# Side-chain changes in a nanobody against a YdhG-like domain-containing protein

A tyrosine on a loop is the landmark of the site examined here on the target, a YdhG-like domain-containing protein. The site also includes aromatic residues on strands and polar and basic residues on loops. The binder is a 118-residue nanobody with three variable loops, CDR1 to CDR3.

Target sequence: MTPTALPPITDPIGDYIAAQSVDMQPRLYEVYQAIASVLPDATEKMSYGIPTFWQGRNLIHFAAFTRHIGIYPGSKAIEAFNDRLTEYKTSKGTIQIPNDKPLPLGLIKELAQWSKEHNAR

Starting nanobody: EVQLVESGGGLVQPGGSLTLSCAASGSISGYDGVAWYRQAPGKKRELVAGIILYDDLYYADSVKGRFTISRDNAKNSVYLQMNSLRAEDTAVYYCAVFGDDGDPIEHWGQGTLVTVSS

Predicted complex (target, then binder):
Amino acid sequence: MTPTALPPITDPIGDYIAAQSVDMQPRLYEVYQAIASVLPDATEKMSYGIPTFWQGRNLIHFAAFTRHIGIYPGSKAIEAFNDRLTEYKTSKGTIQIPNDKPLPLGLIKELAQWSKEHNAR
Amino acid sequence: EVQLVESGGGLVQPGGSLTLSCAASGSISGYDGVAWYRQAPGKKRELVAGIILYDDLYYADSVKGRFTISRDNAKNSVYLQMNSLRAEDTAVYYCAVFGDDGDPIEHWGQGTLVTVSS
């Protein structure tokens, strides 16, 4: 046993989710699991203070807000999926999923897969 | 390379208020975000507040409702209004900008010390 052993690597996305309100944690885990299922080679990290999947570049982020979960696949993904995003509030690179609406896990997986295919290094 | 200088820290009593300022040497509107971090002795640096990705406002749960981040791009300045201060808010506060990869640009200067004590 070495007296200088470093502590185990902390899962930063898990720590982020655990810090959110108890009511939001199950939804955030579902989003996390959906994205992780299609990005097995991505590094899971924090960027901009929010959960991030990275593979040579940031591929997709997500975050909890007061009334929605924000999904951040990037502006090119938003443009490419425009006709499938009409029921959601979007901005240049963000999709807002209201807390009172079902999670579109299939769409989230497709957005993550798209960003991997077009932005990963 | 933008340089960031924090100011406005000091000693305040619990329940007090303080406004932190961050002056940038150049334009901050070209970065992907601006933020305030803090580091208390013996603790990891933590993100306190940010104006991130497409002007979304982020606040750590420990400061929601008490702290407000703002910026003035014309003055190349970032602000943190801190109200209802508590002893656990004692830390050195740093401002930062986010590069295009979403990591803070490594430019942790001296920061500004906030001490909340009776």

Every effect reported here rests on a prediction, with structures and outcomes alike computed rather than measured. Each mutant is made from and compared with the template, the best design up to that point. Residues are numbered sequentially along each chain, not by an antibody scheme.

## Ile52Trp and Asp101Met

After Ile52Trp in CDR2 and Asp101Met in CDR3, the binder is predicted to hold the target more loosely than the starting template does. The changes add bulk and remove a negative charge, but neither design has a reliable placement on the target, so contacts cannot explain the loss.

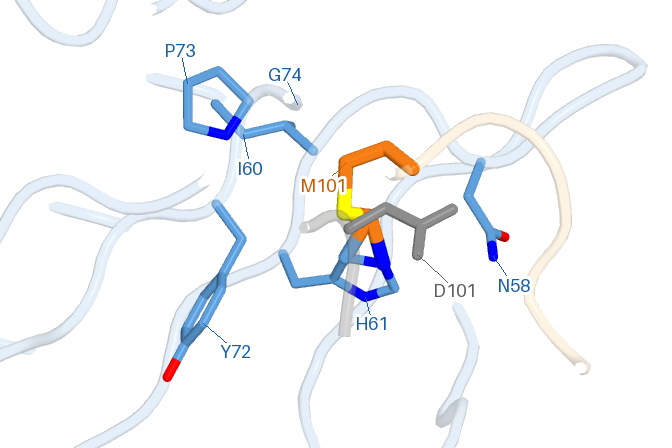
Asp101Met in superimposed binders, with the old side chain gray, the new one orange and target residues, including Asn58, His61 and Tyr72, blue. Throughout, dashed lines are the polar contacts of just the one model drawn; a bond that most other predictions lack is treated as absent in the text.

## Asp32Ile

Asp32Ile seems to hurt predicted binding. A branched hydrocarbon replaces a carboxylate in CDR1, and the binding geometry remains uncertain.

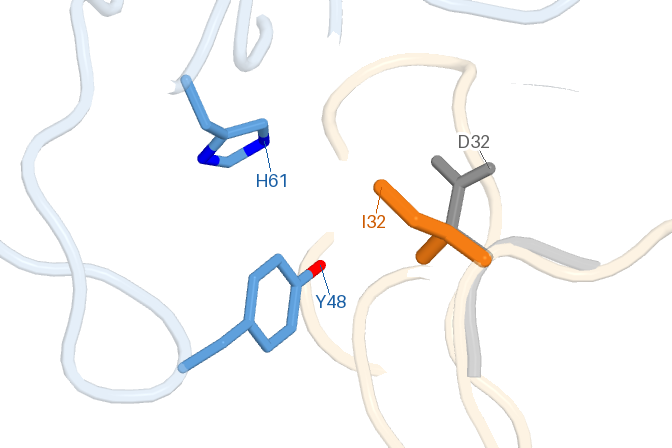
Asp32Ile in superimposed binders, with target Tyr48 and His61.

## Asp32Asn and Tyr58Glu

Combining Asp32Asn with Tyr58Glu gives a predicted loss of affinity. CDR1 gives up a charge while CDR2 trades a ring for one. No dependable complex emerges, and the two effects cannot be separated.

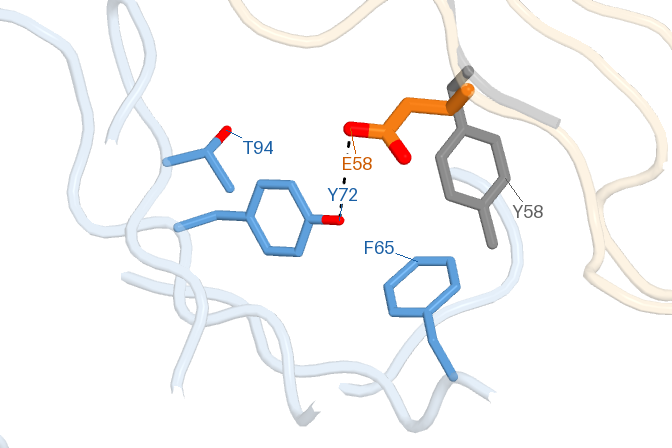
Tyr58Glu in superimposed binders, with target Phe65, Tyr72 and Thr94.

## Tyr58Gly

The Tyr58Gly mutant is expected to lose affinity. This suggests that a side chain here is useful, although the model is too uncertain to show what it touches.

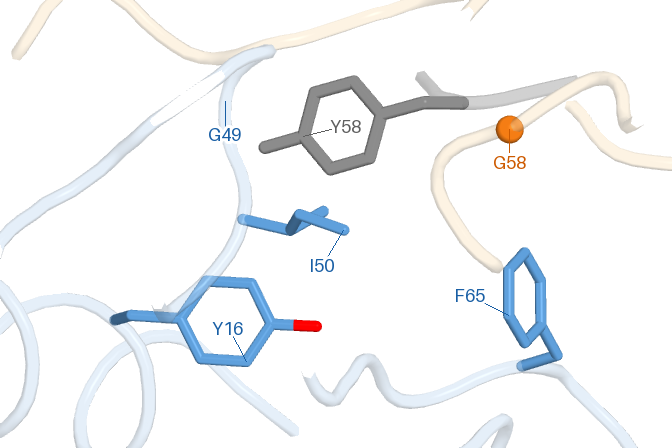
Tyr58Gly with target Gly49, Ile50 and Phe65.

## Gly102Glu

With Gly102Glu, the modelled hold on the target is looser than the template's. Glutamate adds charge to CDR3 and restricts its backbone, but there are no trustworthy contacts to interpret. The starting design remains the template.

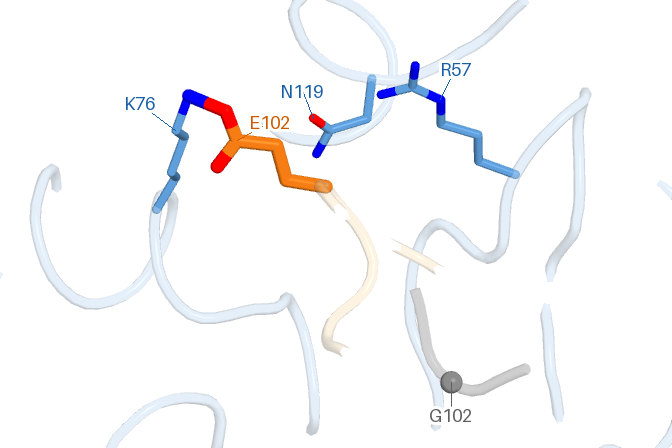
Gly102Glu in superimposed binders, with target Arg57, Lys76 and Asn119.

## Leu53Phe

Leu53Phe in CDR2 appears to help predicted binding. The previously uncertain complex now takes a defined arrangement, in which binder Phe53 lies against target Tyr48, His61 and Tyr72 and makes a backbone hydrogen bond to target Thr94. A flat ring probably fits among these three aromatic side chains better than branched leucine does. This mutant becomes the template.

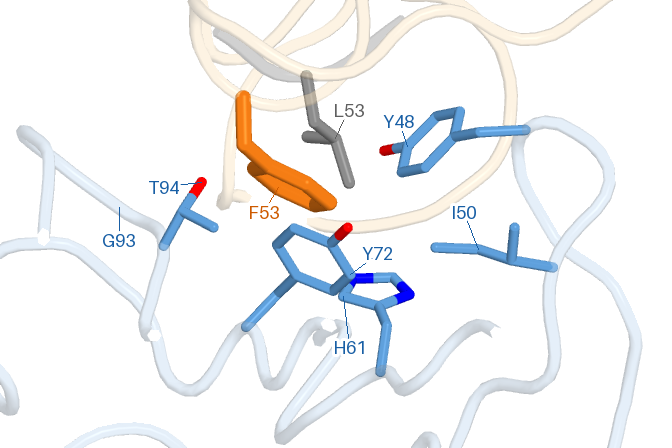
Leu53Phe with target Tyr48, His61, Tyr72 and Thr94.

## Phe53Gln

Phe53Gln lowers the predicted affinity. The model no longer places the binder reliably, plausibly because a flexible, polar amide cannot replace the ring against target Tyr48, His61 and Tyr72. The template keeps Phe53.

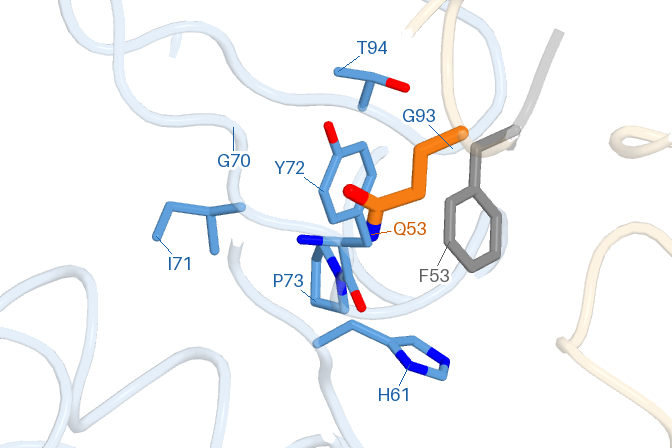
Phe53Gln in superimposed binders, with target His61, Tyr72 and Thr94.

## Gly33Val

The Gly33Val mutant is expected to gain a great deal of affinity. Glycine at this CDR1 position has no persistent contact, whereas valine rests against target Tyr48. Binder Asp100 also gains packing against target Tyr48 and hydrogen bonds to both it and target Asn58, while binder Ile52 loses contact with target Ile50. Valine may help seat the tyrosine where CDR3 can also reach it. The change is carried forward.

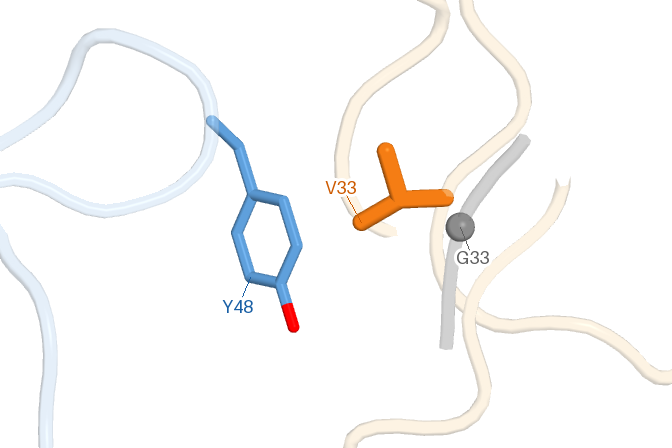
Gly33Val with target Tyr48.

## Asp100Ser

After Asp100Ser in CDR3, the binder is predicted to hold on far more loosely. Aspartate hydrogen-bonds to target Tyr48, Asn58 and His61 and fits closely against the first two, but serine keeps no lasting contact. It is probably too short, and too poor an acceptor, to replace the carboxylate. A new backbone hydrogen bond from binder Phe53 to target Ser91 does not compensate, and Asp100 stays.

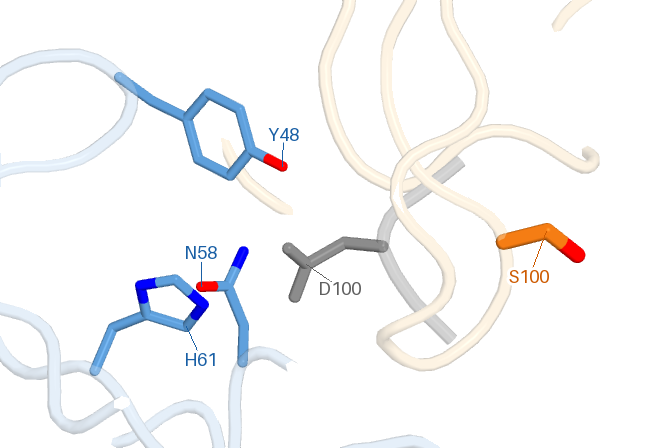
Asp100Ser with target Tyr48, Asn58 and His61.

## Phe53Leu

Phe53Leu seems to hurt modelled binding severely. Restoring the original leucine removes the ring that meets the target's aromatic cluster, and the binder's placement becomes uncertain again. Binder Val33 therefore appears unable to make up for the missing phenylalanine, which the template retains.

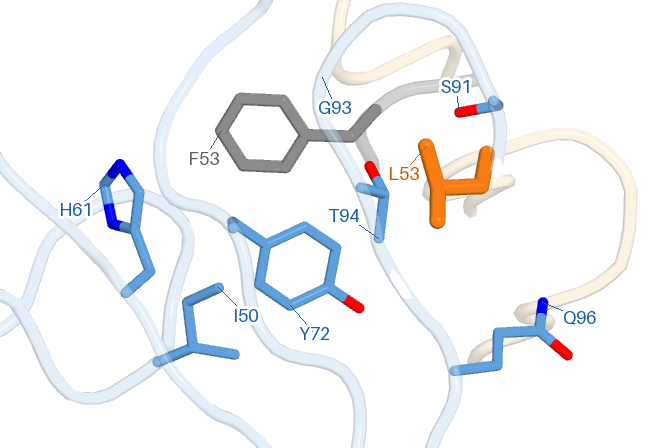
Phe53Leu with target Ile50, His61, Tyr72 and Thr94.

## Phe53Tyr

Phe53Tyr brings a large predicted loss of affinity. Tyrosine touches target Tyr72 and Gly93 but gives up the contacts with target Tyr48 and His61 and the backbone bond to Thr94, although binder Ile52 gains contact with target Tyr72. The added hydroxyl may lack room or a partner, displacing the ring. Aromatic character alone seems insufficient, and the template is unchanged.

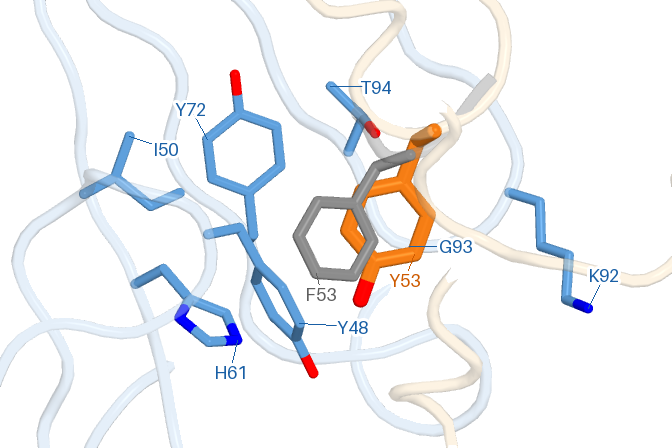
Phe53Tyr with target Tyr48, His61, Tyr72 and Gly93.

## Tyr58Trp

The Tyr58Trp mutant is predicted to gain affinity. Like tyrosine, tryptophan lies against target Gly49, and it adds a hydrogen bond to that residue's backbone. Glycine leaves its main chain accessible, which may suit a broad indole ring with an NH donor. Trp58 enters the template.

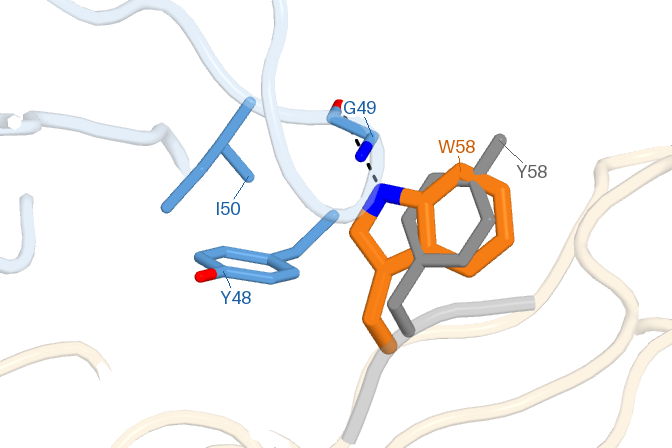
Tyr58Trp with target Tyr48, Gly49 and Ile50.

## Phe98Tyr

With Phe98Tyr in CDR3, the computed grip on the target is much weaker. Either ring contacts target Tyr48, but in the mutant binder Phe53 loses its contact with that tyrosine, and binder Trp58 loses both its packing and its hydrogen bond at target Gly49. Accommodating the hydroxyl may shift the binder enough to disturb CDR2. The change is dropped.

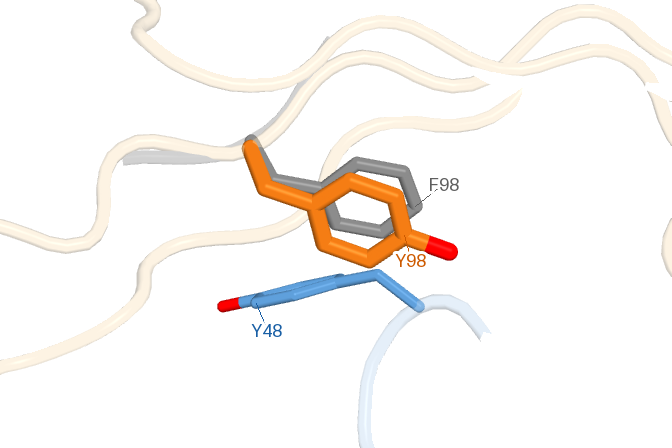
Phe98Tyr with target Tyr48.

## Phe98Ser

Phe98Ser appears to do great harm to predicted binding. Serine only grazes target Tyr48, and binder Asp100 loses its hydrogen bond to that residue and its packing against it and target Asn58. New contacts, including a salt bridge between binder Asp101 and target Arg57, do not offset this. The phenyl ring probably supports the arrangement around the target tyrosine, and it stays in the template.

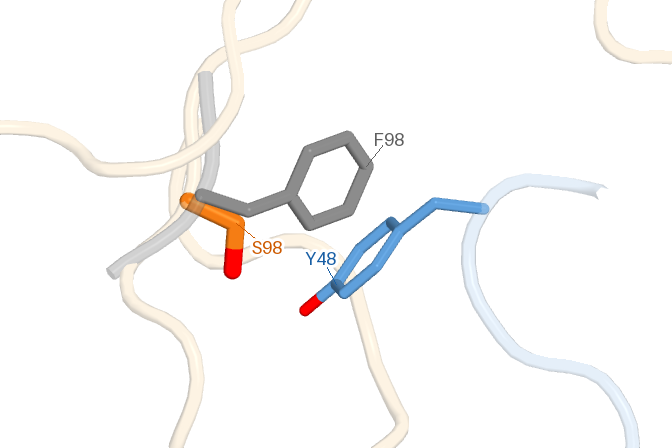
Phe98Ser with target Tyr48.

## Trp58Val and Ile105Val

Together, Trp58Val and Ile105Val yield a predicted gain in affinity. Binder position 58 exchanges its packing and hydrogen bond at target Gly49 for nonpolar contact with target Phe65. Position 105 in CDR3 has no sustained target contact before or after. The new packing is a plausible explanation, but neither change is tested alone, and an indirect effect through CDR3 is possible. Both are carried forward.

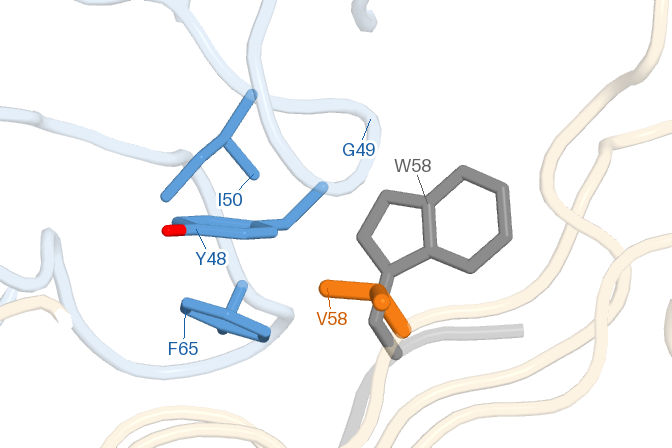
Trp58Val with target Gly49, Ile50 and Phe65.

## Asp103Gln and Pro104Asp

The mutant carrying Asp103Gln and Pro104Asp is expected to suffer a large loss of affinity. Binder Asp103 forms salt bridges with target Arg57 and Arg121, whereas neutral glutamine only brushes Arg57. The new aspartate at 104 does not take over, and even proline's marginal contact with that arginine disappears.

Binder Asp100 also loses its hydrogen bonds to target Tyr48 and Asn58, although CDR2 gains some contacts. Lost charge pairing and a CDR3 loosened by the removal of proline could each contribute. Neither change is kept.

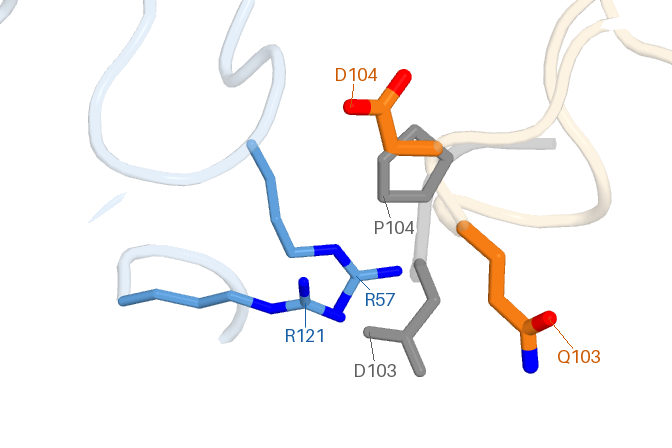
Asp103Gln and Pro104Asp with target Arg57 and Arg121.

## Gly33Val, Leu53Phe, Tyr58Val and Ile105Val combined

The best design differs from the start by Gly33Val, Leu53Phe, Tyr58Val and Ile105Val. It is predicted to bind far better than the starting nanobody, and its interface is modelled with confidence.

Final nanobody: EVQLVESGGGLVQPGGSLTLSCAASGSISGYDVVAWYRQAPGKKRELVAGIIFYDDLVYADSVKGRFTISRDNAKNSVYLQMNSLRAEDTAVYYCAVFGDDGDPVEHWGQGTLVTVSS

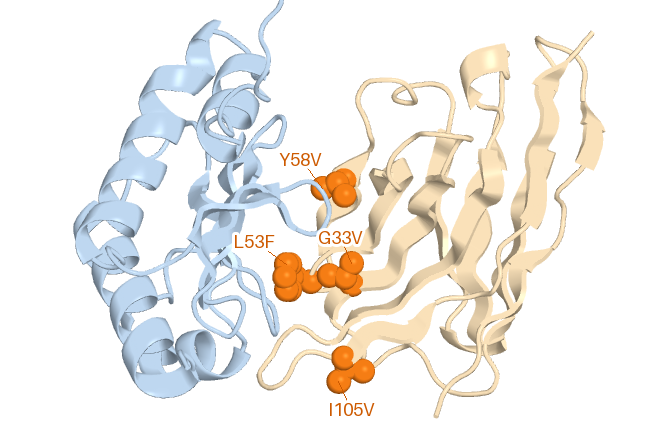
The whole complex, with the target pale blue, the binder pale orange and the side chains that differ from the start as orange spheres.

The predictions favor a binder that surrounds target Tyr48 with nonpolar side chains, here Val33, Phe53, Phe98 and framework Leu47. Phe53 also reaches target His61 and Tyr72, and it outperforms leucine, glutamine and tyrosine. Binder position 58 is more accommodating, accepting tryptophan against target Gly49 or, alongside Ile105Val, valine against target Phe65, whereas glycine fares poorly in the starting background.

Around this core, the predictions favor precisely placed aspartates. Binder Asp100 hydrogen-bonds to target Tyr48, Asn58 and His61, and binder Asp103 pairs with target Arg57 and Arg121, though its contribution is not separated from that of Pro104. Binder Asp56 bonds to target His68, Tyr72 and Gln96 but is never varied. The changes to avoid, by these predictions, are adding a hydroxyl to either phenylalanine, removing either ring, trimming Asp100 to serine and disrupting the Asp103–Pro104 pair.